The target is the replication initiator protein from an unclassified member of the Microviridae.

Target sequence: MCLFPQPARLDDLSGRLKFDHHGNFKIPCGKCSECISKRALEWATRARHEISCHRENSFITLTYDNDNLPSIFLVKIEFQKFLKRLRKKLKRPIRYMVSHEYGSRTFRPHHHFILFGYNPSNQIFLKKTSKGESLFTSPEINSLWNKGFHSIGTANERTAYYIASYSLKGKKHNLTDPITGELVTVSDCMDVSKRPAIGYNFFLKNYQQLLDSNSILPRYYLKKLQSIYPDLYEQYENDRTLKFKTRSSHEIYAKYIIDESKSSQASEFREYEPEVLKESTHKKSRLLNNRDEYHRIKQSKGD

Starting binder sequence: MDLDNLENYSPEELEILKYVILAMLFAKKLGIPELMDVYYYVMDFMREFGFDTSDEETYETINDFFIKLWFDEGYLFN

Here is the predicted structure of the unmutated complex.
């Protein structure tokens, strides 16, 4: 739920809710941590679904060297020029999801994007990230991007979340334009292919499976369900509320973990713990040895 | 958030981490496959155990741990 719901009024002419300090409705603010996280998770989900519709995909970063820094106003255009050259080379359309990052203290733009249905040929190992992910380069991308450096990684749910989360925060930067000398205020931003929207074809093929599994649908899919299959949309809204409240065995699980007098039941849980998770729990135990009071306070409040 | 450096977290943050891990293990045991479904299951689980997800700092801590666990330790949870 939004942390700071905003007042709104139904606009009679458009039929849409609009922000209005005197309105009788409440709508998501779009700016709080929960609104940003929900939107980023929805984009990650839709992007993963789009990825599943293609045999190959790629995550590409483009950067600039010092000699080729563009005007701040031309950053988005430089990305579109790259896409135009790629489409001309491949002689087919290419769909994408991109974040344009301008830099925080100094102007050095980065384009982080997923290309759906394309993975560069002749990839050469570049490096591993601190998270152990391999990055590559390709002469194919070098022939299309002469403004600096590039890297090629894996397109997946994580990279889509990365692209969305940085852009949706809307942080503003005050940067000096290297061409005009002008002080400019810009925000990191996201752009995506439209017509069809990201994940649309996946939705058309799989909406019944998503409904049968009681999956939470991204807002875009809900709008399509409502417009195309209004009876299924109504059923989804009714079923979703009931099923989420009845699916969990939280109380049983809590008894195994919180009630230490039932240690035999707690050992059953530990049997299924992954090794990494056991290590994290052990480290937490050591850090909290002097914090027994905190645990007791939590339990007394739960009466 | 760096799960390899648990010593940098407060006792309150470590308690949150414990419950997020438990919620995600339950979601996996229940066969909940989709990112958004697991996310809302975790939030419901946290509320049921007395964490105030309407408090921005508490919410951000839960969310940051969930995101890191899901994407960095994904083989454990998905």

All structures here are computer models, and every effect on binding is predicted from them rather than measured.

In round 1, what does P11I/E15D do to the binder's first helix, where P11 rests against target R291 and E15 has no stable partner?

Prediction: Affinity is expected to stay about the same, and the starting design remains the incumbent, the best so far. Neither new residue holds a contact. The binder shifts, bringing its F26 and K29 against target F269, while its Y59 loses a hydrogen bond to target S37. The proline's contact appears dispensable.

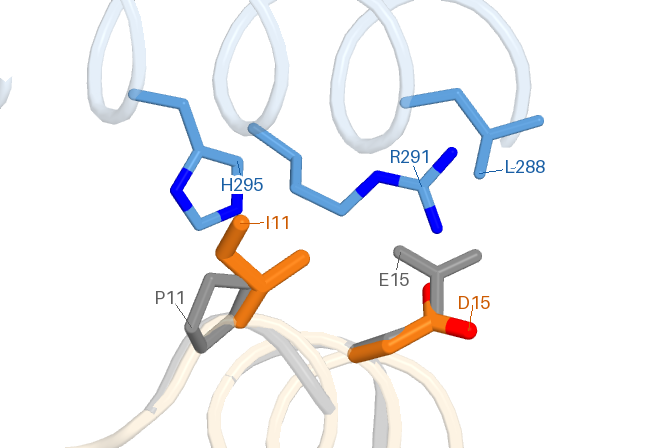
P11I/E15D near target L288, R291 and H295, with the old binder overlaid on the new pose, old side chains in gray, new ones in orange and target residues in blue. Here and below, any dashes link polar atoms that lie close in one sampled model; the discussion ignores those that don't recur across predictions.

Round 2 shrinks two aromatic residues with F26V/F49I. What follows, given that F26 in helix 1 touches target Y253 and F49 in helix 2 touches target A254?

Prediction: The variant roughly matches the incumbent in silico and is not kept. In a shifted pose, V26 grazes target F269, while binder I49 and E48 meet target Y253. Neither ring seems essential.

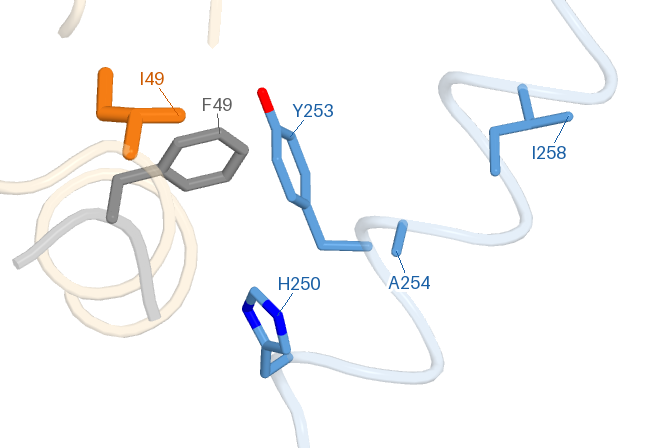
F49I beside target H250, Y253, A254 and I258.

Binder L25 lies against target L277, and Y59 in helix 3 covers target S33 and E34 while hydrogen-bonding to S37. How does L25P/Y59A fare in round 3?

Prediction: Predicted binding is far weaker, and the incumbent stays. The binder can no longer be placed reliably. Proline may disrupt helix 1, and alanine removes a broad packing surface, but their effects cannot be separated.

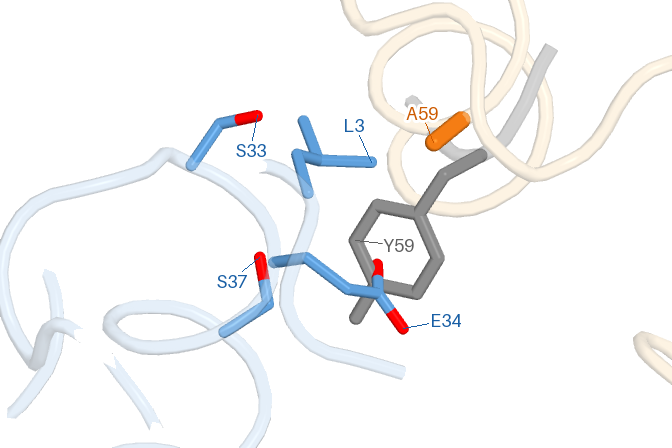
Y59A with target L3, S33, E34 and S37.

What about L22K/L35H/Y41H/F71N in round 4? Binder L22 has no regular partner, L35 meets target L41 and E157, Y41 brushes target S248 and H250, and F71 sits against target E157, R158 and Y161.

Prediction: These mutations are expected to hurt greatly and are dropped. No dependable pose emerges. Polar replacements for the well-packed L35 and F71 are plausible causes, though neither is tested alone.

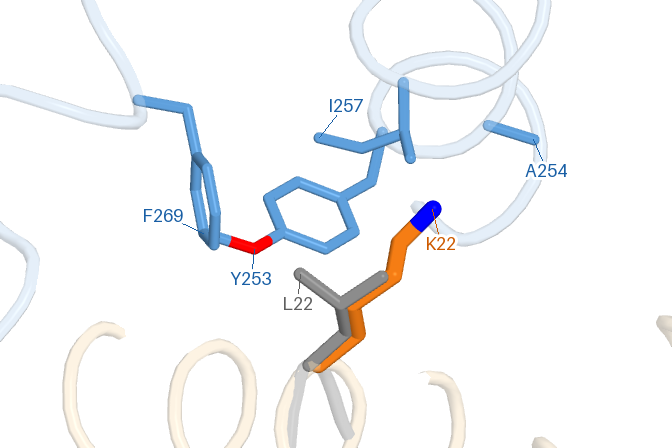
L22K, overlaid on the earlier pose, with target Y253, A254, I257 and F269.

In round 5, how does E12D/L25Y compare, when E12 makes no lasting contact and L25 touches target L277?

Prediction: Predicted binding is essentially unchanged, so the incumbent holds. Neither new side chain engages the target, and as the pose moves, binder Y59 loses its hydrogen bond to target S37. The leucine's contact probably contributes little.

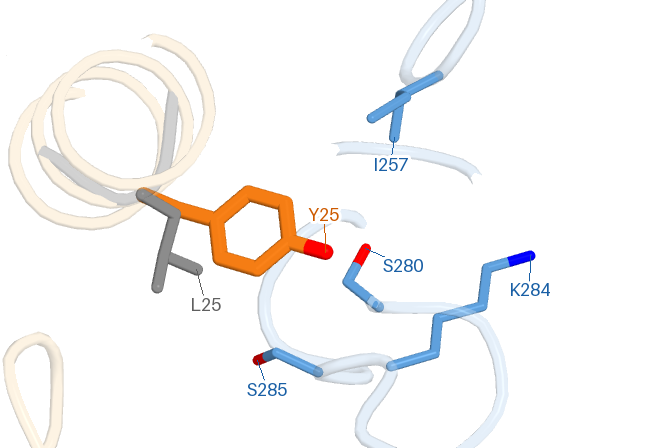
L25Y near target I257, S280, K284 and S285, with the old binder overlaid on the new pose.

Round 6 brings P11D/L22V/E34R/F45Y. Binder P11 touches target R291, L22 has no partner, the loop residue E34 forms a salt bridge with target R48, and F45 skims target H250. Which way does this go?

Prediction: The variant underperforms in silico and is set aside. The pose changes, with R34 against target S215, Y45 just reaching target S249, and D11 and V22 unengaged. Reversing the charge that paired with target R48 is a likely cost, although the other mutations may contribute.

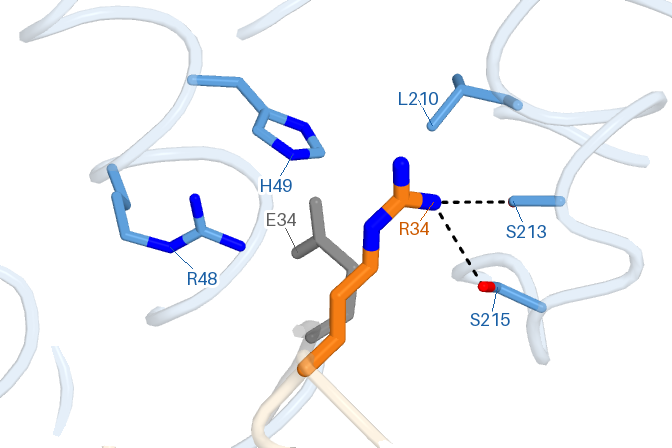
E34R among target R48, H49, S213 and S215.

Binder M36 in helix 2 nestles against target E42, T45 and P218, while W70 in helix 3 hydrogen-bonds to target E157. What does M36L/W70Y do in round 7?

Prediction: The pair is expected to enhance affinity, and this variant becomes the incumbent. After a shift, L36 contacts target L41, E42, I216 and P218, while Y70 only grazes target E157. Branched leucine may fit this partly hydrophobic patch better than flexible methionine, but the gain belongs to the two mutations together.

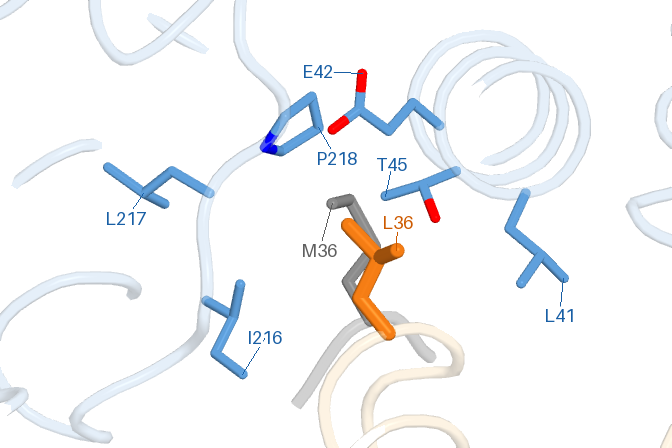
M36L with target L41, E42, T45, I216 and P218.

Round 8 tries F49N/N63F. What happens when F49, resting on target A254, turns polar, and N63 in helix 3, hydrogen-bonded to target S37, turns aromatic?

Prediction: Predicted binding is stronger, and both mutations are carried forward. N49 makes only glancing contact with target S249, whereas F63 lies across target S37, L41 and Y161. In the adjusted pose, binder Y40 hydrogen-bonds to target K38 and binder Y59 presses against target S37. Burying a ring beside leucine and tyrosine plausibly repays the lost hydrogen bond.

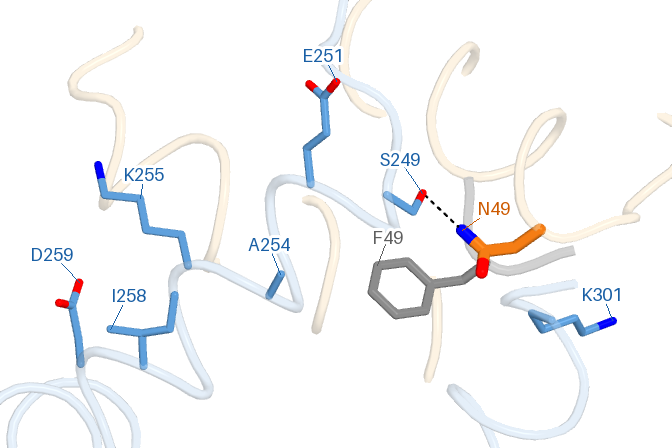
F49N near target S249, E251, A254 and K255.

Binder K29 now touches target Y256 and forms a salt bridge with target E268, and binder Y41 leans on target I252. Where does K29E/Y41F lead in round 9?

Prediction: It is expected to make little difference and is not adopted. E29 only brushes target Y256 and Q265, and F41 has no consistent partner. With the shift, binder Y39 reaches target K38 and binder D37 leaves target S215. The salt bridge seems unnecessary, or its loss is offset.

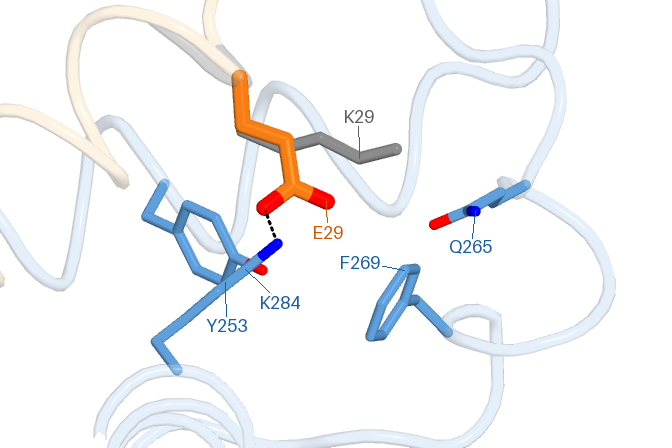
K29E near target Y253, Q265, F269 and K284, with the old binder overlaid on the new pose.

What of L22K/K29E/P33A/E73F in round 10? Binder L22 skims target L288, K29 contacts target Y256 and E268, and neither P33 nor E73 has a lasting partner.

Prediction: The variant outperforms the incumbent in silico and replaces it. None of the new residues holds onto the target, and the altered pose loses both Y41's contact with target I252 and Y59's hydrogen bond to target S37. The contacts do not explain this gain. Tolerance of L22K here does suggest that the trouble in round 4 lies with the other mutations.

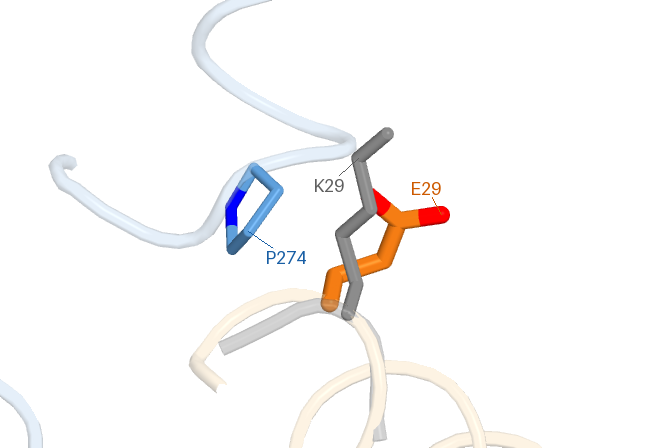
K29E and target P274, with the old binder overlaid on the new pose.

In round 11, what comes of Y9F/F63I, where Y9 is a loop residue without a target partner and F63 spans target S37, L41 and Y161?

Prediction: The change is expected to reduce affinity, so the incumbent stays. F9 remains unengaged, and I63 reaches only target S37. The binder moves, losing contacts from L36 to target I216 and from E56 to target S33, along with a hydrogen bond from Y70 to target E157. Hydrophobicity alone seems insufficient at position 63, where the ring's reach probably matters.

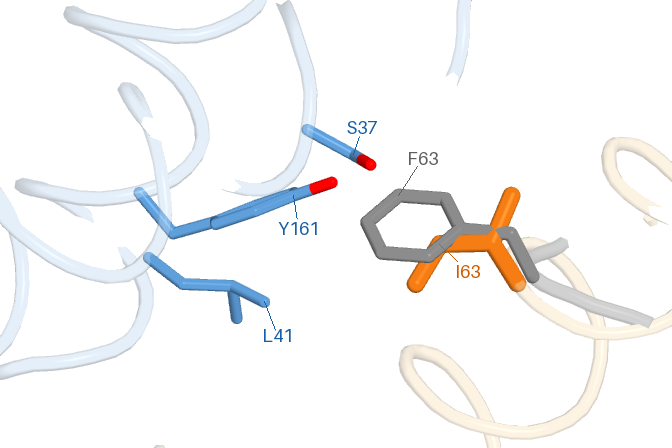
F63I with target S37, L41 and Y161.

Round 12 introduces F26W/L35F/L36F/Y59Q. Binder F26 now lacks a partner, L35 touches target L41 and E157, L36 sits among target L41, E42, T45, I216 and P218, and Y59 covers target S33, E34 and S37. How does the design respond?

Prediction: It underperforms by a wide margin in silico and is discarded. Its placement is too uncertain to assign contacts. Phenylalanines may crowd the leucine sites, and glutamine lacks tyrosine's flat ring, but no single cause is isolated.

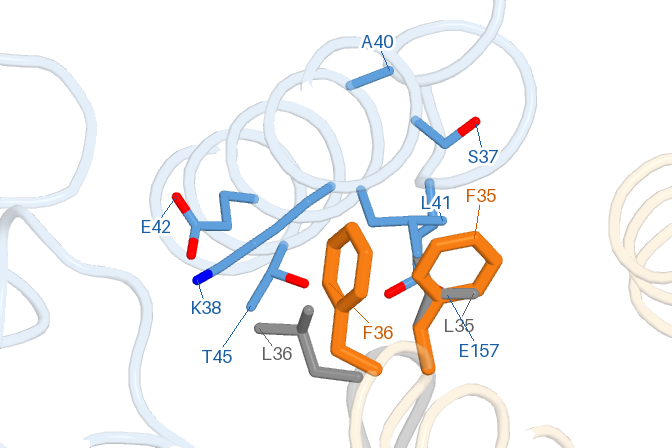
L35F/L36F, overlaid on the earlier pose, with target K38, L41, E42, T45 and E157.

Binder D37 touches target I216 and hydrogen-bonds to its backbone, while binder I67 rests on target Y161. What is the effect of D37L/I67L in round 13?

Prediction: Predicted binding is weaker, and neither mutation is kept. Both leucines retain those neighbors, but the L37 side chain cannot hydrogen-bond. As the pose shifts, binder E34 trades its salt bridge with target R48 for a hydrogen bond to target S215. Binder Y70 loses its bond to target E157, while Y59 regains one to target S37. The new polar contacts apparently fail to repay those lost.

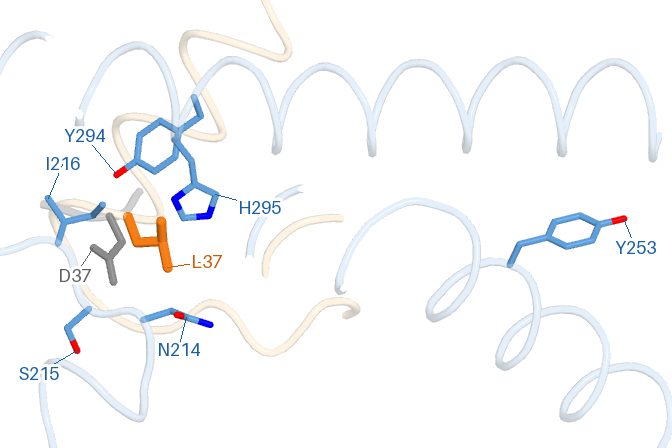
D37L beside target N214, S215 and I216.

How does E56D/F71R play out in round 14? Binder E56 touches target L3 and hydrogen-bonds to target S33, and F71 lies against target E157, R158 and Y161.

Prediction: The pair is expected to reduce affinity sharply, leaving the incumbent in place. No trustworthy pose results. Arginine may be repelled by target R158, and the shorter aspartate may fall short of its partners. Round 4 also removes F71 with a large predicted loss, which implicates the ring without isolating it.

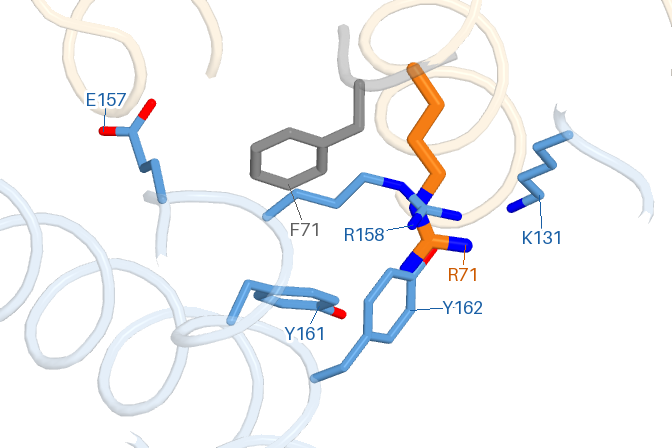
F71R, overlaid on the earlier pose, with target K131, E157, R158, Y161 and Y162.

In round 15, what does L36V/F63D do, given that L36 contacts target L41, E42, T45, I216 and P218, and F63 contacts target S37, L41 and Y161?

Prediction: It is expected to hurt severely and is not retained. The modelled complex is too uncertain to interpret. Valine is shorter than leucine and less suited to a helix, while aspartate would put a charge against a largely nonpolar surface. Either could be responsible.

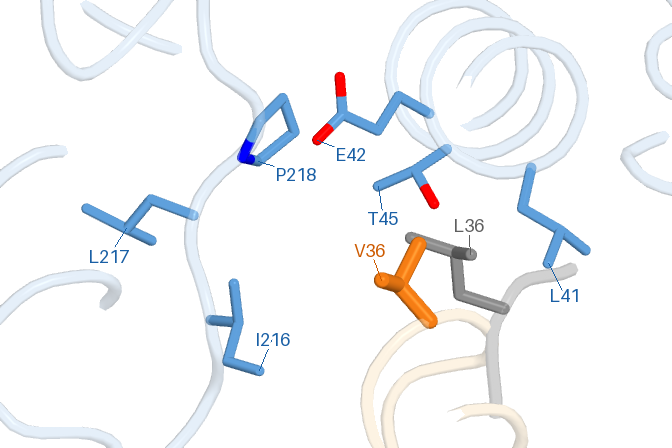
L36V with target L41, E42, T45, I216 and P218.

The overall best is the round 10 design, carrying L22K/K29E/P33A/M36L/F49N/N63F/W70Y/E73F. Its predicted binding is far stronger than that of the starting design, and its interface is modelled with confidence.

Final binder sequence: MDLDNLENYSPEELEILKYVIKAMLFAKELGIAELLDVYYYVMDFMRENGFDTSDEETYETIFDFFIKLYFDFGYLFN

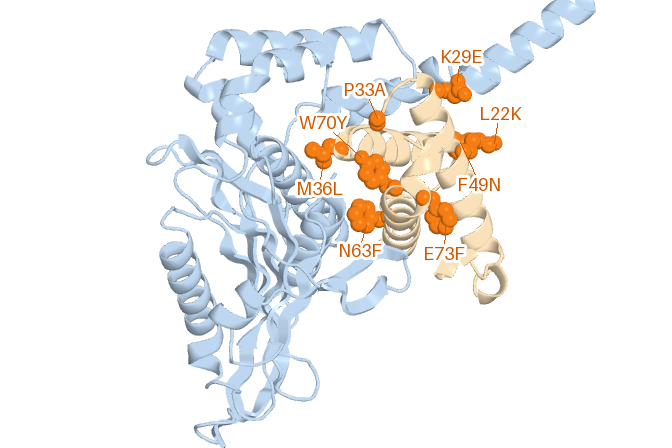
The final complex, with the target in pale blue, the binder in pale orange and side chains that differ from the start as orange spheres.

What, then, does this target want from a binder? The predictions favor a hydrophobic face on helices 2 and 3 that covers target L41, Y161 and I216. Leucines suit binder positions 35 and 36, and aromatic rings suit 59, 63 and 71, supported by Y39, Y40, F66 and I67. Helix 1 makes no lasting contact in the final model and tolerates a range of mutations.

Around that face, the favored design has matched polar partners. Binder E34 pairs with target R48, and D72 with target K131 and R158. Hydrogen bonds join binder D37 to the backbone of target I216, E56 and E60 to target S33, and Y70 to target E157.

Although the mutations are only ever tested in groups, the predictions argue against a positive charge at binder position 34, rings at 35 or 36, valine at 36, a nonpolar residue at 37, proline within helix 1, and removal of the rings at 59, 63 or 71.